Scientist: An aspartate sits between two cysteines in a loop of our target, the DUF7455 domain-containing protein from Actinomycetes, and faces a 92-residue minibinder.

The target sequence, possibly one domain of the protein, is: MNATATRELTTADRCDKCGAQAYIRATLASGGQLLFCAHHARAVEESLRPQTSEWLDESDQLTVNA

The starting binder is: SPSYSPTLKMVVSTDGKAFVSGFYYDSEEDYDNGKGYFFEAHENGIMPFKEAIKAIKKILKKAKKRASKKMYKELKKMAKKALKELEKLLNQ

Computed backbone of the complex, before any changes:
Amino acid sequence: MNATATRELTTADRCDKCGAQAYIRATLASGGQLLFCAHHARAVEESLRPQTSEWLDESDQLTVNA
Amino acid sequence: SPSYSPTLKMVVSTDGKAFVSGFYYDSEEDYDNGKGYFFEAHENGIMPFKEAIKAIKKILKKAKKRASKKMYKELKKMAKKALKELEKLLNQ
């Protein structure tokens, strides 16, 4: 099995807090979606993640591709 | 293709709070490099509905100073929709 899966987020996906490339997508129970860079995802995760039905985190590519 | 039209984004949570941001990019190159011009209130990400109303108004104030007339008109249209929804939620 490949250790790196096909990515859903691309360079077109932008952090809703700052406009940098997003590596996290949060889906709220309401169905609304938010995109975050790694920095802003960490800033909001404690408060936001419990309200999500999906927390897609692809930020591991930041260490693999470095 | 990716969109660099002006955006005001509002996402409502189930606990009486909302996320609000507004932003645009000056060019396709700035979009590609993540160098947008942002008008959001950055506190906490998610905020009570009354604070979200204030954040949307602040976004419009900043956009009026910085954005082109076309971009401002589009942001204002989005803001009116978001404010209407927030007022409705506050009256429930």
């Amino acid at each position: 099995m490949n250790a790196t899966a096909t990515r859903e987020l691309t360079t077109a996906d932008r952090c809703d807090k700052c406009g940098a490339q997003a590596y996290i997508r949060a889906t709220l129970a309401s169905g609304g979606q938010l995109l975050f860079c790694a920095h802003h995802a960490r800033a909001v995760e404690e408060s936001l993640r419990p309200q999500t039905s999906e927390w897609l985190d692809e930020s591991d590519q930041l260490t693999v591709n470095a | 293709s990716p969109s660099y039209s002006p955006t005001l984004k509002m996402v409502v949570s189930t606990d009486g709070k909302a996320f609000v941001s507004g932003f645009y990019y000056d060019s396709e190159e700035d979009y590609d490099n993540g160098k947008g011009y942002f008008f959001e209130a950055h506190e906490n990400g998610i905020m009570p509905f009354k604070e979200a109303i204030k954040a949307i108004k602040k976004i419009l104030k900043k956009a009026k100073k910085r954005a082109s007339k076309k971009m401002y008109k589009e942001l204002k249209k989005m803001a009116k929709k978001a404010l209407k929804e927030l007022e409705k939620l506050l009256n429930q």

How do they meet?

Colleague: That aspartate is Asp16. The binder's first two strands lie against it and the target's strand residues Leu28, Leu34 and Phe36, while the binder's loops and first helix reach the target loop around Arg14 and Gly19. Nothing here is measured in a lab; structures and outcomes alike are computed.

Scientist: Suppose the binder carries G36A in the first trial. Does it become a poorer binder?

Colleague: No, it is predicted to be a better one. Binder Gly36, in a loop, has no stable contact, whereas alanine brushes target Cys18 and Gly19. Other contacts shift too: binder Phe23 gains one with target Gly19 as Phe38 loses its own. Alanine may help by making the loop less flexible. G36A is carried forward.

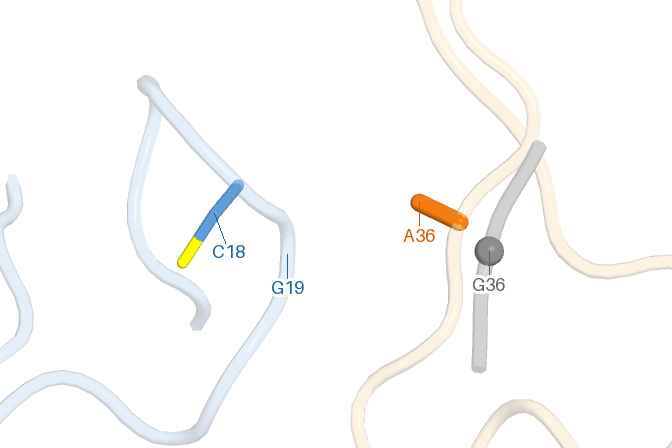
G36A is shown by target Cys18 and Gly19, with the old side chain gray, the new one orange and target residues blue. These views use one predicted model apiece and draw its polar contacts as dashes; the text counts only contacts that most of the models share.

Scientist: How does binding shift, if at all, with K9Y?

Colleague: Predicted binding falls steeply. Lys9, on the binder's first strand, forms a salt bridge with target Asp16 and a hydrogen bond to the backbone of target Gln33. With tyrosine, the binder cannot be placed reliably. The likely cause is losing the positive charge opposite Asp16, though the ring's bulk may also matter.

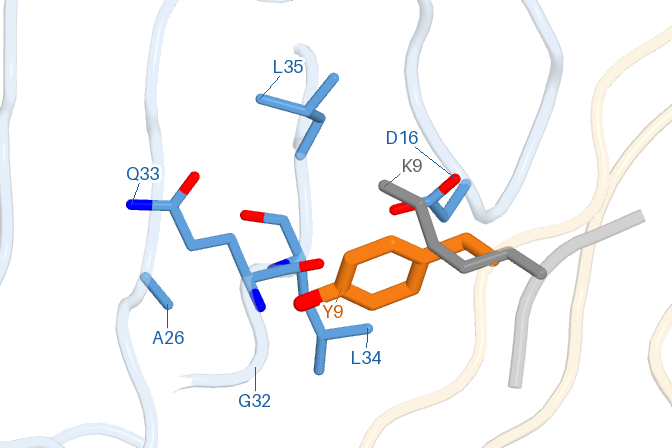
K9Y is laid onto the earlier design's pose, near target Asp16, Gln33 and Leu34.

Scientist: Compare F19K with the best design so far. Which binds more tightly?

Colleague: The best design so far, by a wide predicted margin. Phe19, on the binder's second strand, rests against target Asp16 and Leu34. The lysine variant has no dependable binding arrangement. Even with an aspartate nearby, a charged chain seems a poor substitute for a ring covering leucine.

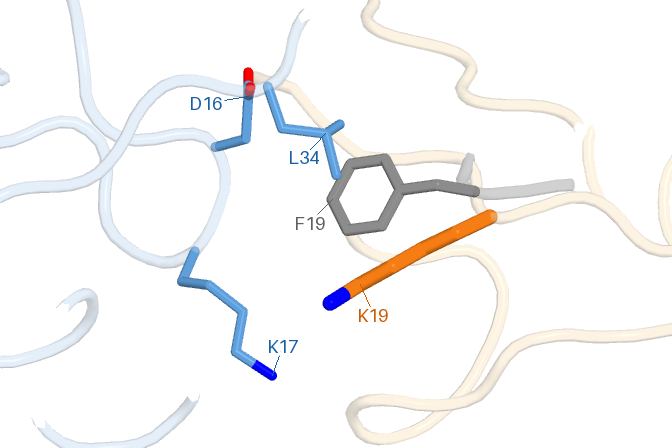
F19K is laid onto the earlier design's pose, near target Asp16, Lys17 and Leu34.

Scientist: If Y25W is the only difference, does binding stay the same?

Colleague: No, it is expected to decrease. Binder Tyr25, in a loop, lies against target Arg14 and Gly19 and hydrogen-bonds to the Gly19 backbone. Tryptophan still touches both, but that bond disappears, as does one from binder Tyr31 to Arg14. This suggests the tyrosine hydroxyl matters.

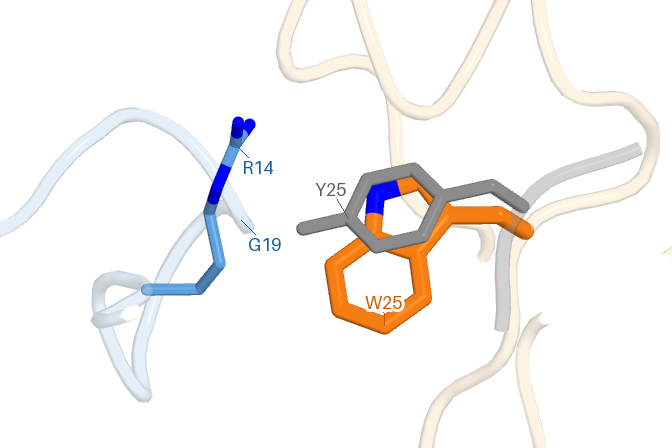
Y25W is shown with target Arg14 and Gly19.

Scientist: Suppose Y31E is present. Is the binder poorer for it?

Colleague: Yes, far poorer in the prediction. Tyr31, in the binder's first helix, leans on target Arg14 and hydrogen-bonds to it and to the backbone of target Thr11. Glutamate could in principle pair with arginine, yet no trustworthy complex emerges. Its charge apparently cannot replace the ring's surface and the hydroxyl's reach.

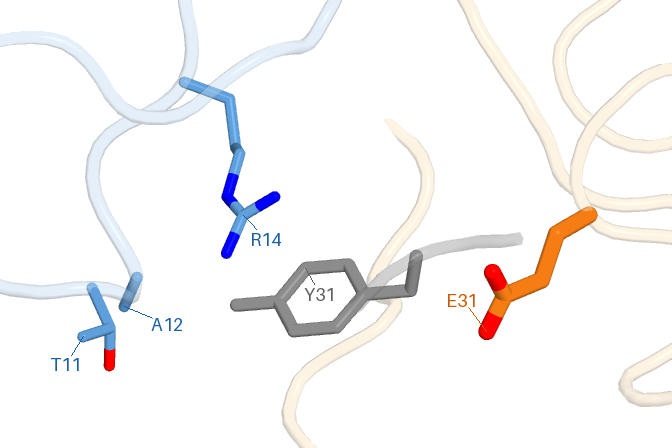
Y31E is laid onto the earlier design's pose, near target Thr11, Ala12 and Arg14.

Scientist: Does V11S move binding either way?

Colleague: It moves sharply downward, as modelled. Val11, on the binder's first strand, sits against target Gly32 and Leu34. With serine, the binder's placement becomes uncertain, probably because a small polar group covers that leucine poorly. Serine also favors strands less than valine does.

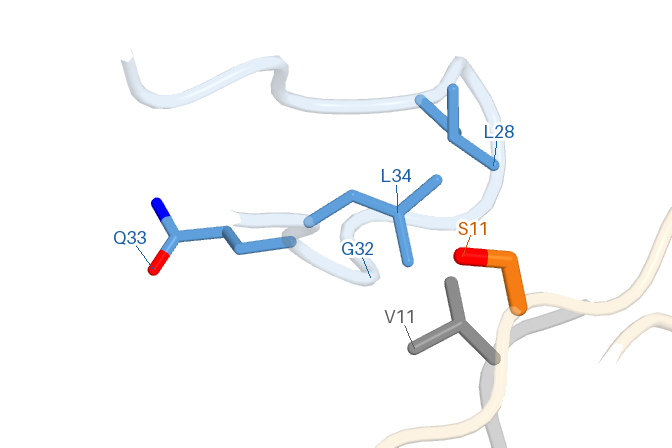
V11S is laid onto the earlier design's pose, near target Leu28, Gly32 and Leu34.

Scientist: Which holds the target more tightly, T14E or the best design so far?

Colleague: Neither; their predictions look equivalent. Thr14, on the binder's first strand, only grazes target Gln51, and glutamate finds no lasting partner. There seems to be little to lose here, and the mutation is not kept.

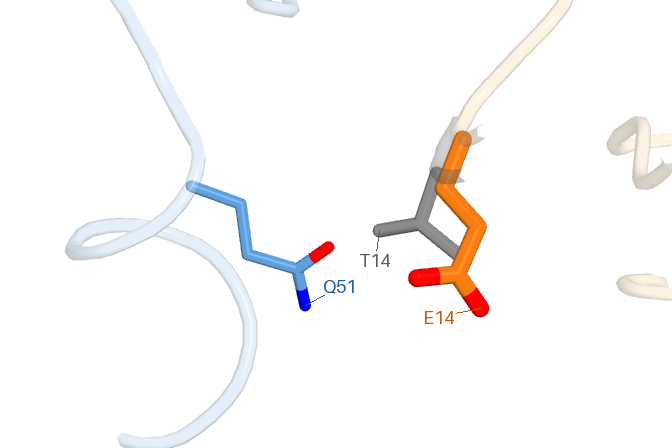
T14E is shown with target Gln51.

Scientist: With F38A as the only change, does binding remain the same?

Colleague: Yes, predicted binding is about the same. Binder Phe38, in a loop, lies against target Lys17 and Cys18, which alanine scarcely reaches. Among other shifts, binder Phe23 gains contact with target Asp16. The ring at 38 appears dispensable, but the best design so far is unchanged.

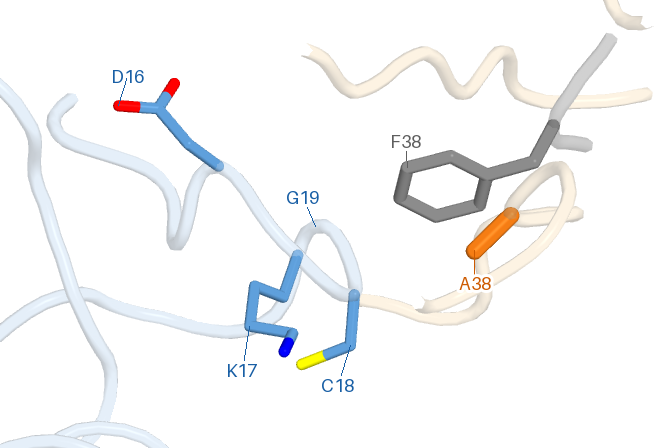
F38A is shown with target Asp16, Lys17, Cys18 and Gly19.

Scientist: Suppose the binder has V12Y. Does it bind less well?

Colleague: No, it is expected to bind about as well as before. Val12, on the binder's first strand, touches target Ser30 and hydrogen-bonds to it through its own backbone. Tyrosine does both too, so the larger side chain seems to add little. Valine stays.

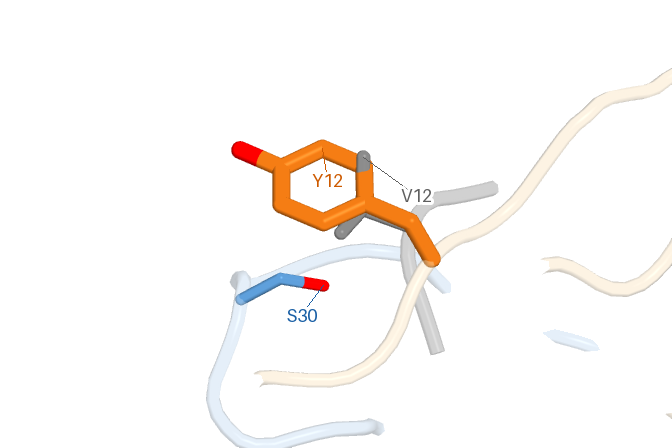
V12Y is shown with target Ser30.

Scientist: What happens to binding, if anything, with Y25F?

Colleague: It is predicted to drop. Phenylalanine keeps this binder loop position against target Arg14 but loses both the hydrogen bond and the contact with target Gly19. Binder Tyr31 again loses a hydrogen bond to Arg14. Since only the hydroxyl is removed, this supports the inference from Y25W that a ring alone is not enough.

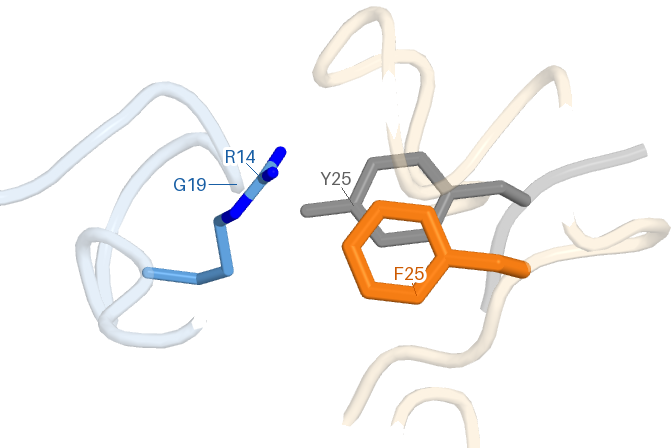
Y25F is shown with target Arg14 and Gly19.

Scientist: Between F23R and the best design so far, which is the tighter binder?

Colleague: The best design so far, according to the prediction. Phe23, on the binder's second strand, lies against target Arg14 and Gly19. The arginine variant's position is too uncertain to read contacts from, but repulsion from Arg14 is one plausible cost, and loss of the flat ring another.

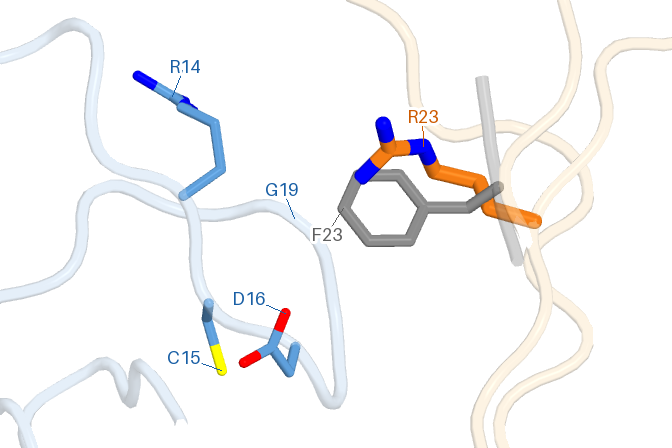
F23R is shown with target Arg14, Cys15, Asp16 and Gly19.

Scientist: If S13L is the only difference, is binding unchanged?

Colleague: No, computed binding increases. Ser13, on the binder's first strand, only skims target Leu28 and Gln51. Leucine settles against both and reaches Leu48 in a target helix, probably covering a nonpolar patch that serine leaves open. Binder Thr14 also gains hydrogen bonds to Gln51, while binder Val12 lets go of target Ser30. S13L joins G36A in the best design so far.

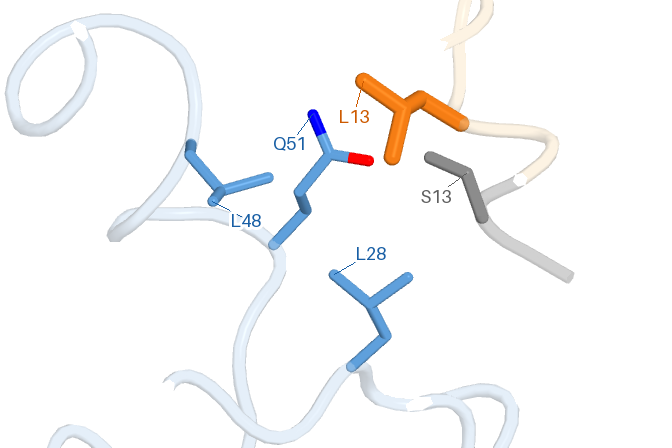
S13L is shown with target Leu28, Leu48 and Gln51.

Scientist: Suppose F38S is added. Does that make a poorer binder?

Colleague: No, the prediction is a better one. Binder Phe38 now rests on target Cys18, whereas serine makes only glancing contact with target Lys17. The contacts don't explain the gain. A polar residue may suit this loop, but the alanine trial lacks S13L, so the two aren't directly comparable. F38S is carried forward.

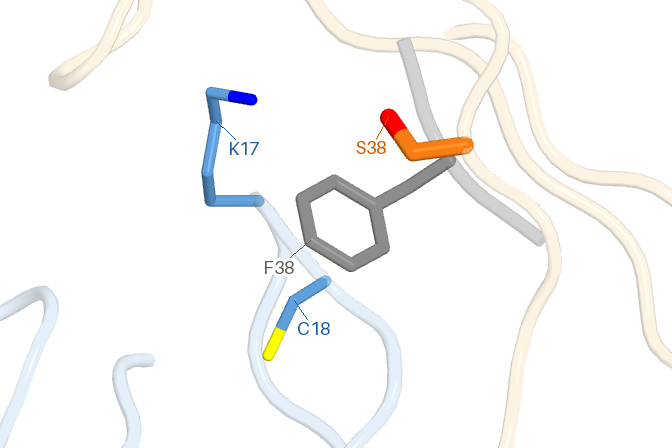
F38S is shown with target Lys17 and Cys18.

Scientist: How does binding respond, if at all, to V12P?

Colleague: It shows no clear predicted shift. Binder Val12 now just grazes target Leu28, and so does proline. Proline cannot donate a backbone hydrogen bond and often disrupts strands, but may be tolerated because the bond to target Ser30 is already gone. It is not kept.

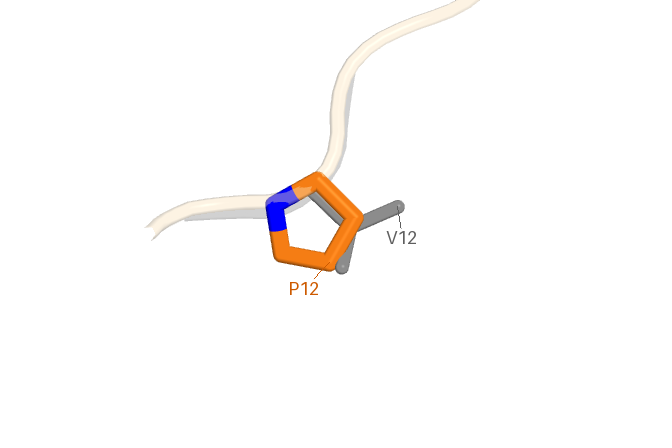
V12P is shown with no target residue close enough to be drawn.

Scientist: Set T14K beside the best design so far. Which binds more tightly?

Colleague: Neither; they are modelled as about equal. Binder Thr14 now touches target Gln51 and hydrogen-bonds to it through both backbone and side chain. Lysine loses only the side-chain bond. Together with T14E, this suggests the side chain matters little. Threonine stays.

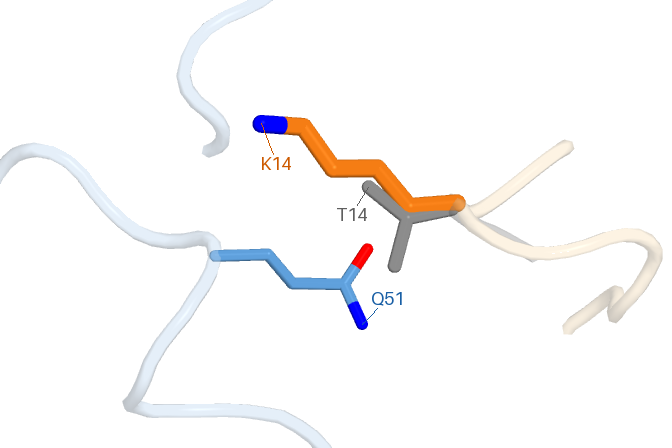
T14K is shown with target Gln51.

Scientist: With F23Q as the sole difference, does binding hold steady?

Colleague: No, it is predicted to weaken. Binder Phe23 now spreads across the target loop from Asp16 to Gly19. Glutamine trades that for a hydrogen bond to the backbone of target Cys15, and binder Ser21 and Glu40 lose contacts with target Lys17. As with arginine, a flexible polar chain seems unable to replace the ring.

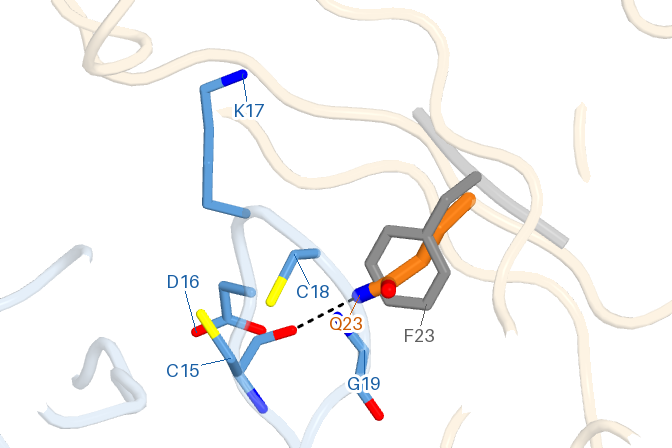
F23Q is shown with target Cys15, Asp16, Lys17, Cys18 and Gly19.

Scientist: Suppose F19K is made in the present background. Is this a poorer binder?

Colleague: Yes, it is again predicted to be much poorer. Binder Phe19 now contacts target Asp16, Lys17, Leu34 and Phe36, and lysine leaves the complex without a reliable arrangement. Burying a charge beside nonpolar residues and another lysine is probably too costly, despite the gains elsewhere.

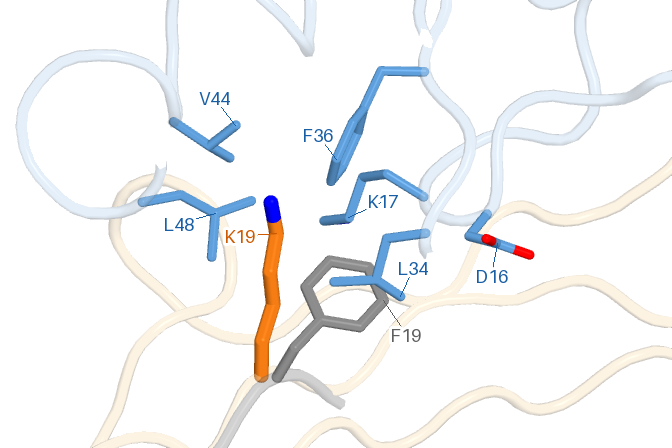
F19K is laid onto the earlier design's pose, near target Asp16, Lys17, Leu34 and Phe36.

Scientist: Which design ranks best overall?

Colleague: G36A+S13L+F38S, which has a confidently modelled interface and is predicted to bind far better than the start.

Its sequence is: SPSYSPTLKMVVLTDGKAFVSGFYYDSEEDYDNGKAYSFEAHENGIMPFKEAIKAIKKILKKAKKRASKKMYKELKKMAKKALKELEKLLNQ

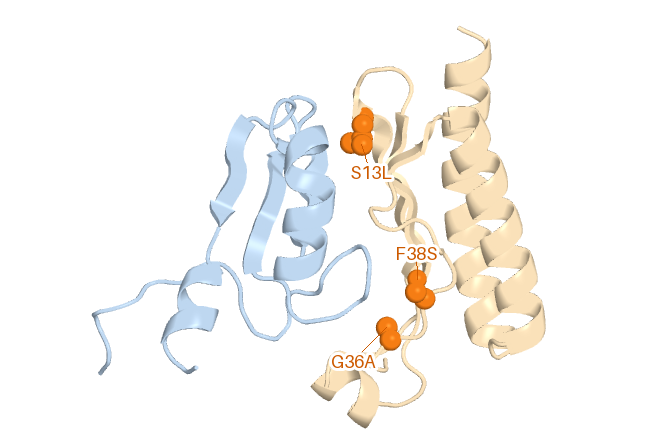
The whole final complex is shown with the target pale blue, the binder pale orange and the side chains that differ from the start as orange spheres.

Scientist: So what does this target want from a binder?

Colleague: Along the target's cysteine-bearing loop, the predictions favor binder Lys9 pairing with Asp16, a flat Phe23 across the loop, and Tyr25 and Tyr31 offering rings and hydrogen bonds to target Gly19 and Arg14. Over the target's Leu28, Leu34, Phe36 and Leu48, they favor nonpolar side chains, namely binder Val11, Leu13 and Phe19. In the binder's loop, they prefer alanine to glycine at 36 and serine to phenylalanine at 38, for less certain reasons, while binder positions 12 and 14 tolerate the mutations tried.

They disfavor removing the hydroxyl at binder position 25 or putting a flexible polar chain at 23. Above all, they argue against trading Lys9 for an uncharged ring, Val11 for a small polar residue, or the rings of Phe19 and Tyr31 for charged side chains.